Mutating a Minibinder Against Transcription Elongation Factor GreB

Target, bacterial GreB: MNKSSTDNTSQPRPRYITPEGERALRDELQFLWKVRRPEVTQAVREAAALGDRSENAEYIYGKKQLREIDRRVRFLSKRLDELTVVDRLPEDRSRVFFGAWVTIEDDDGEEQCYRLVGADEFDLSKGCLSINSPMARALIGKHLDDEVSVRTPEGFKSVVITDIRYGPV

Starting binder: MSIDEELIKRLKKMVFEVMKMIIKWTGKGRRSTEVIYEWFKYLLPDASDREKRMFLELLEERRSQ

All structures and binding effects described here are computed predictions, not measurements.

Q: The first step changes K to A at position 24, in the binder's first helix. Is it predicted to improve on the starting design?

A: Yes, it is an improvement. K24 packs against target Q112, whereas A24 reaches that residue through a backbone hydrogen bond. Binder M14 gains contact with target F122, and binder M21 with target L124 and L129, although binder L44 leaves target L124 and binder D46 loses a hydrogen bond to target S130. A shorter side chain may let the helix settle more comfortably. This variant becomes the parent, the best design so far, on which the next mutation is made.

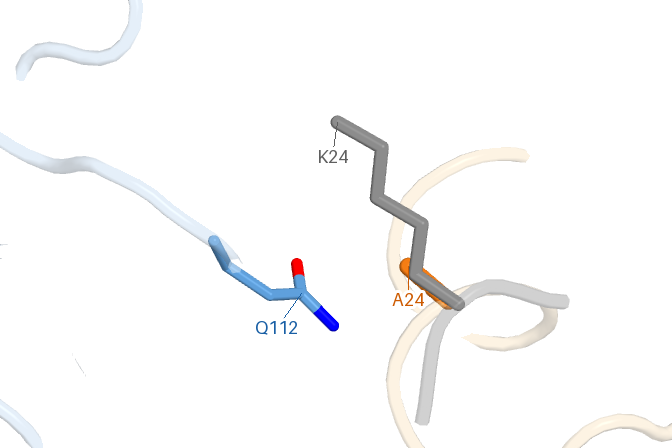
K to A at binder position 24 beside target Q112, with the old side chain gray, the new one orange and target residues blue. The close-ups each come from a single predicted structure, whose polar contacts are dashed; a bond that most other predictions lack is treated as absent in the text.

Q: Claim: W to Q at position 39, in the second helix, gives a better predicted binder than the parent. Agree or disagree?

A: Disagree; it is predicted to bind far worse. W39 rests against target T152 and P153 and hydrogen-bonds to target E154. With glutamine, the binder has no reliable placement on the target, so there are no new contacts to compare. Glutamine can form hydrogen bonds but lacks a broad, flat ring, which is probably what matters here. The parent stays.

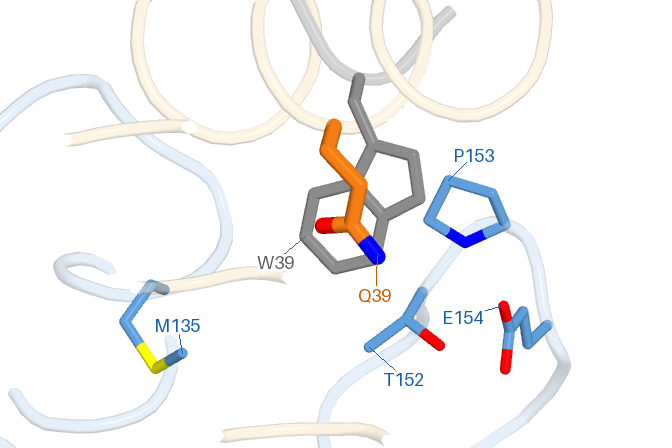
W to Q at binder position 39, with target M135, T152, P153 and E154.

Q: Does L to D at position 44, in the loop after the second helix, cost any predicted binding?

A: No, it gains binding. Both leucine and aspartate lie against target F122. Elsewhere, binder K13 forms a salt bridge with target D123 and binder M14 reaches target L124, while binder M21 loses target L124, L129 and M135. Aspartate often suits turns and may help this loop position the helices, but its own contact does not explain the gain. The new parent carries both A24 and D44.

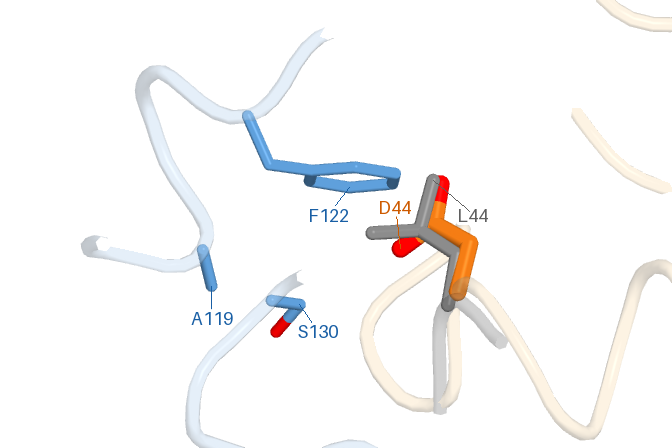
L to D at binder position 44, with target A119, F122 and S130.

Q: Should D to E at position 4, early in the first helix, weaken predicted binding?

A: No, it should bind about as well as the parent. Either acid forms a salt bridge with target K64 while sitting near the like charge of target E68. Packing against E68 gives way to a backbone hydrogen bond, but the balance of charges is unchanged. D4 stays.

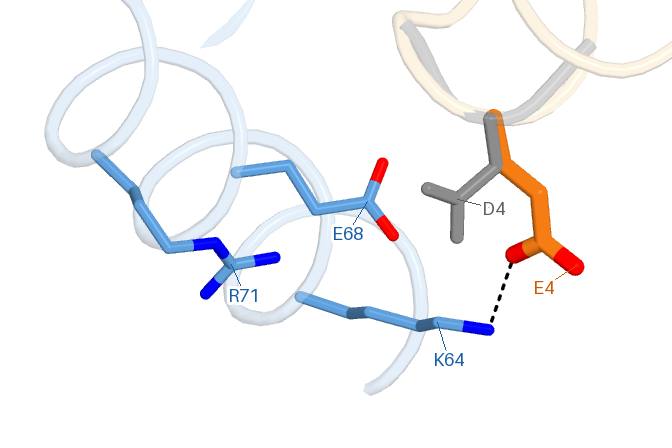
D to E at binder position 4, with target K64, E68 and R71.

Q: Is E to K at position 17, in the first helix, predicted to improve on the parent?

A: No, it is a setback. Lysine touches target L124 and S125 just as glutamate does, and binder M21 regains target L129. However, binder K13 loses its salt bridge to target D123 and its hydrogen bond to target S125. The mutation puts a second positive charge one helical turn from K13, and the repulsion may unsettle this stretch of helix. The parent keeps E17.

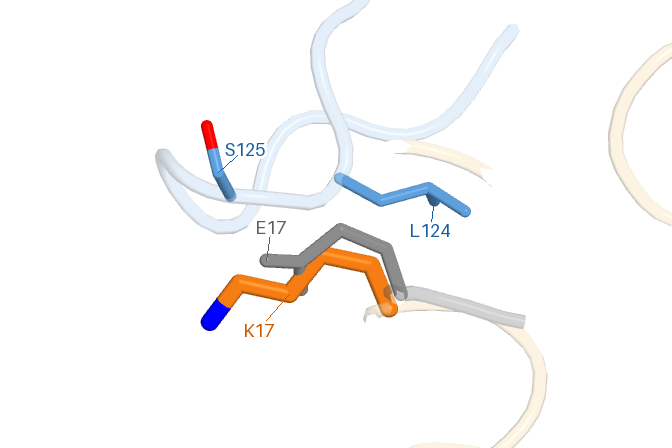
E to K at binder position 17, with target L124 and S125.

Q: Claim: M to L at position 21, in the first helix, strengthens predicted binding. Agree or disagree?

A: Disagree; it is about equal. Both side chains pack against target Y114, suggesting that either medium-sized hydrophobic residue can cover this ring. M21 remains.

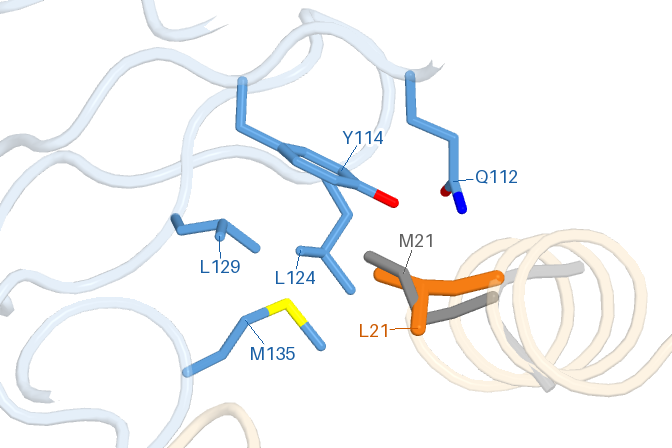
M to L at binder position 21, with target Q112, Y114, L124, L129 and M135.

Q: Does K to R at position 13, in the first helix, cost anything in modelled binding?

A: No, binding holds. K13 has a salt bridge to target D123 and a hydrogen bond to target S125, while arginine makes no lasting contact. Those links apparently contribute little, so their loss alone is unlikely to explain the setback at position 17. The parent is unchanged.

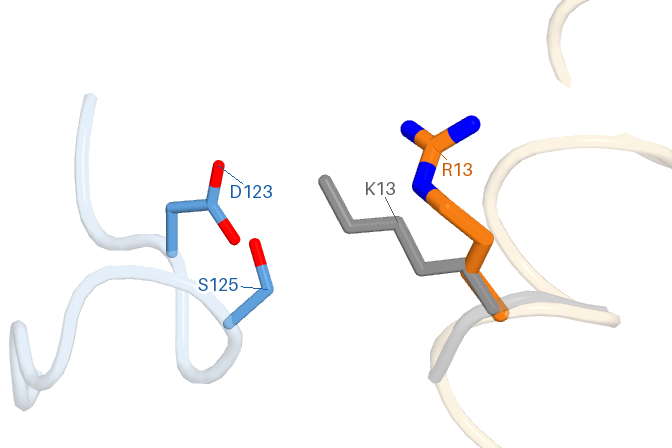
K to R at binder position 13, with target D123 and S125.

Q: With Y to V at position 42, in the second helix, should we expect weaker binding?

A: No, predicted binding is about the same. Y42 packs against target P134, M135, R151, T152 and P153 and hydrogen-bonds to the backbone of M135 and R151. Valine keeps only the packing with P134, M135 and P153, and binder W25 loses target V159. Neighbors may compensate: binder E38, W39 and L43 gain contact with target P153, M135 and L124, respectively. Y42 is retained.

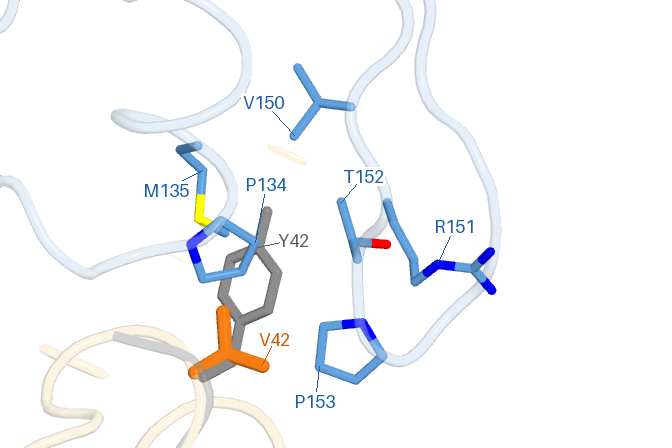
Y to V at binder position 42, with target P134, M135, V150, R151, T152 and P153.

Q: Is A to S at position 24 a predicted improvement on the parent?

A: No, the two are roughly equal. In the current parent A24 only grazes target Q112, and serine makes a backbone hydrogen bond to it. With alanine and serine both ahead of lysine, small size seems to be the useful property. A24 stays.

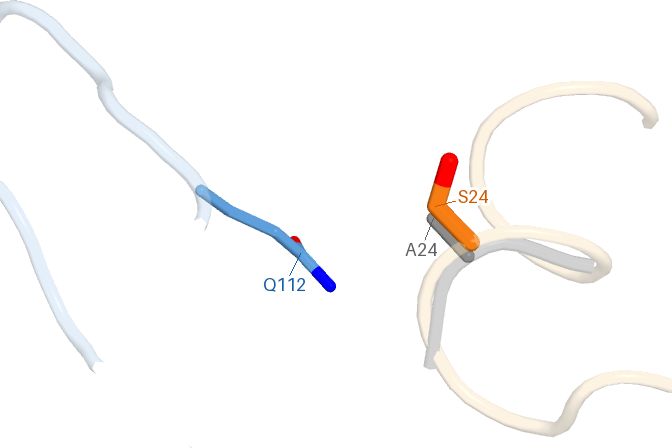
A to S at binder position 24, with target Q112.

Q: Claim: K to R at position 52, in the third helix, makes a better predicted binder. Agree or disagree?

A: Disagree; it is about level with the parent. Neither residue touches the target consistently, and the charge is preserved. A new contact between binder S2 and target Q65 brings no evident benefit, and the mutation is dropped.

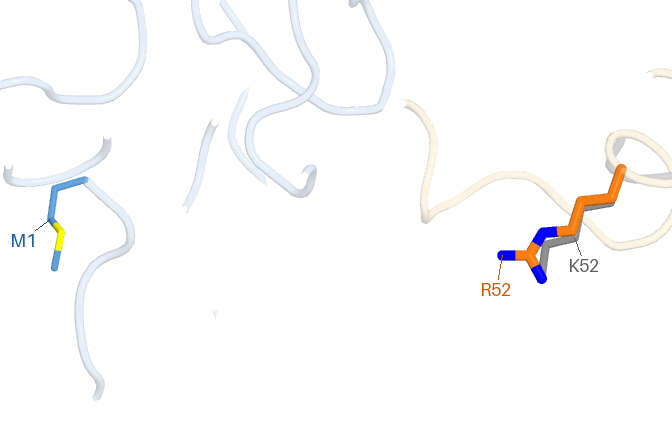
K to R at binder position 52, with target M1.

Q: Does F to Y at position 40, in the second helix, sacrifice any computed binding?

A: No, there is no cost. Neither ring has a stable contact with the target, so the added hydroxyl appears to have nothing to offer the interface. F40 is kept.

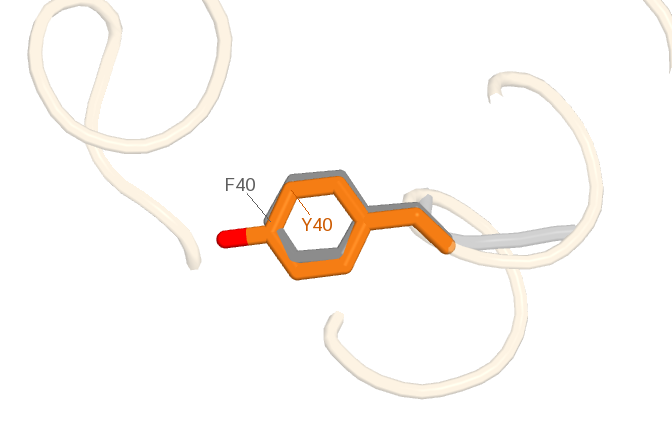
F to Y at binder position 40, with no target residue close enough to draw.

Q: Should K to M at position 13 bind worse than the parent?

A: No, it is predicted to bind about the same. Methionine gives up the links to target D123 and S125, while binder W39 gains packing against target E154. Even the positive charge at position 13 therefore looks dispensable. With no gain, K13 remains.

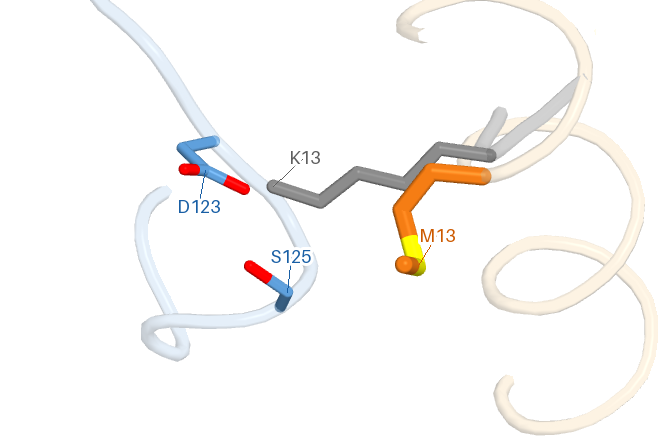
K to M at binder position 13, with target D123 and S125.

Q: Is E to D at position 17 expected to improve binding?

A: No, it comes out roughly equal. Aspartate keeps the packing against target L124 and S125, though it lies near the like charge of target D123, and binder L43 gains contact with L124. Since either acid does better than lysine, charge seems to matter more than length here. E17 stays.

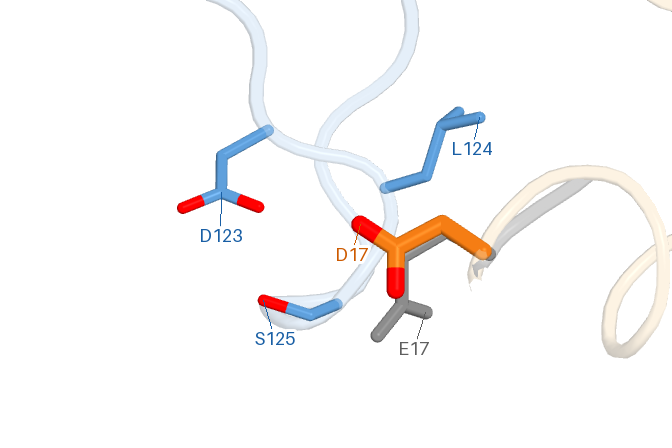
E to D at binder position 17, with target D123, L124 and S125.

Q: Claim: L to I at position 43, in the second helix, raises predicted affinity. Agree or disagree?

A: Disagree; it is essentially unchanged. Leucine just brushes target F122, L124, L129, S130 and S133, whereas isoleucine packs against F122 and L124. Binder M21 gains target L124 and M135, but binder M14 loses target L124 and binder W25 loses target V150. The hydrophobic contacts seem to be redistributed without net benefit, and L43 remains.

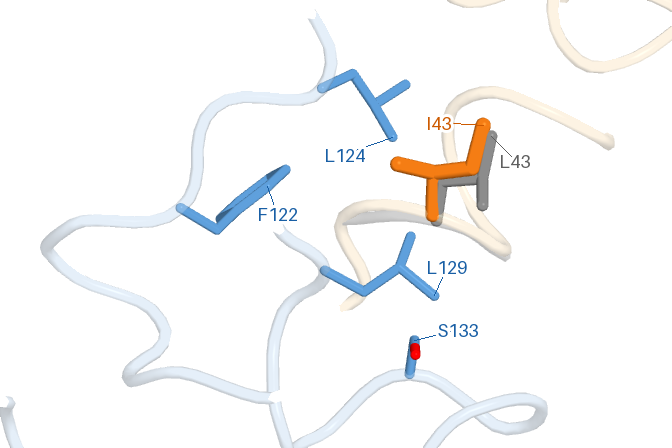
L to I at binder position 43, with target F122, L124, L129 and S133.

Q: Does W to F at position 39 cost any predicted binding?

A: No, binding holds. Phenylalanine packs against target P153 and E154, giving up tryptophan's contact with target T152 and its hydrogen bond to E154. Binder L43 gains target L124, while binder W25 loses target I104, Q112 and V150. Set beside the large loss with glutamine, this suggests that an aromatic ring against the proline matters more than the hydrogen bond. The parent keeps W39.

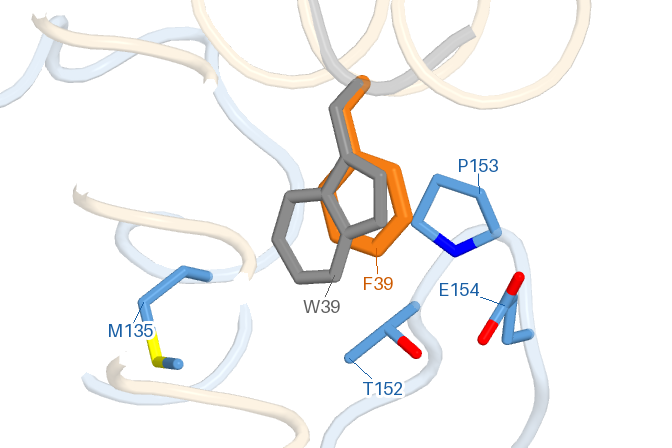
W to F at binder position 39, with target M135, T152, P153 and E154.

Q: Should D to G at position 49, in the third helix, lower predicted binding?

A: No, it stays about the same. Neither residue engages the target steadily, and although glycine can destabilize a helix, no penalty shows here. The mutation is not carried forward.

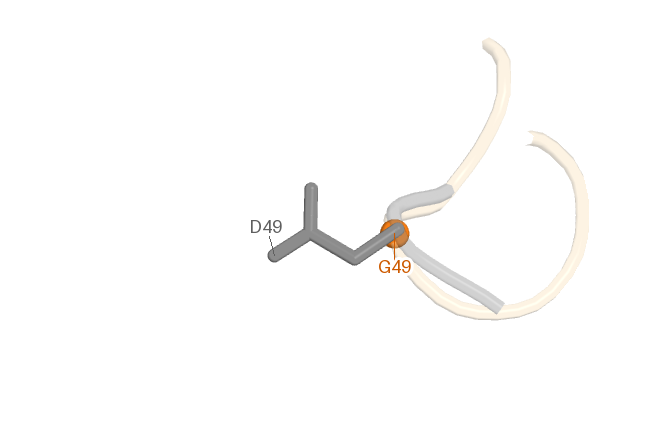
D to G at binder position 49, with no target residue close enough to draw.

The best design overall combines K to A at position 24 with L to D at position 44. It is predicted to bind far better than the start, with a confidently modelled interface.

Final binder: MSIDEELIKRLKKMVFEVMKMIIAWTGKGRRSTEVIYEWFKYLDPDASDREKRMFLELLEERRSQ

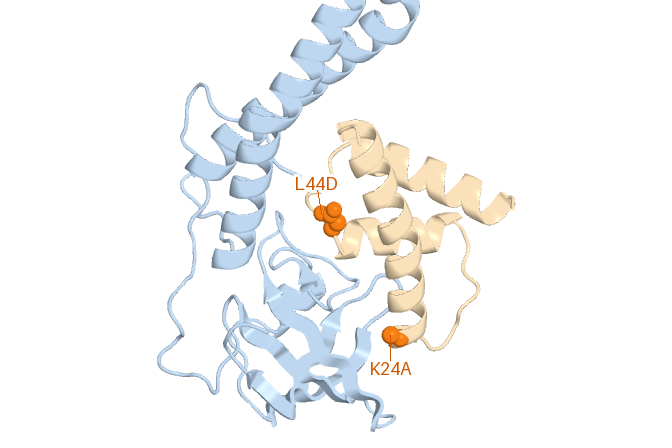
The final complex, with the target pale blue, the binder pale orange and the mutated side chains at binder positions 24 and 44 as orange spheres.

For GreB, the predictions favor an aromatic side chain at binder position 39 against target P153, a small residue at 24 beside target Q112, aspartate over leucine at 44 beside target F122, and an acid at 17 by target L124 and S125. Binder W25 sits among target I104, Q112, M135, V150, T152, K157 and V159 and hydrogen-bonds to Q112 and Y114. It looks like an anchor, though no step tests it. Also untested are the packing of binder I3 against target L32, I69 and R72 and the salt bridge from binder R31 to target E154.

Binder positions 21, 42 and 43 accept the other hydrophobic residues tried, position 4 takes either acid opposite target K64, and the salt bridge at 13 appears optional. The changes tried at 40, 49 and 52, which lack steady target contacts, offer nothing. The predictions argue against lysine at 17 or 24 and, most strongly, against trading the ring at 39 for a polar side chain such as glutamine.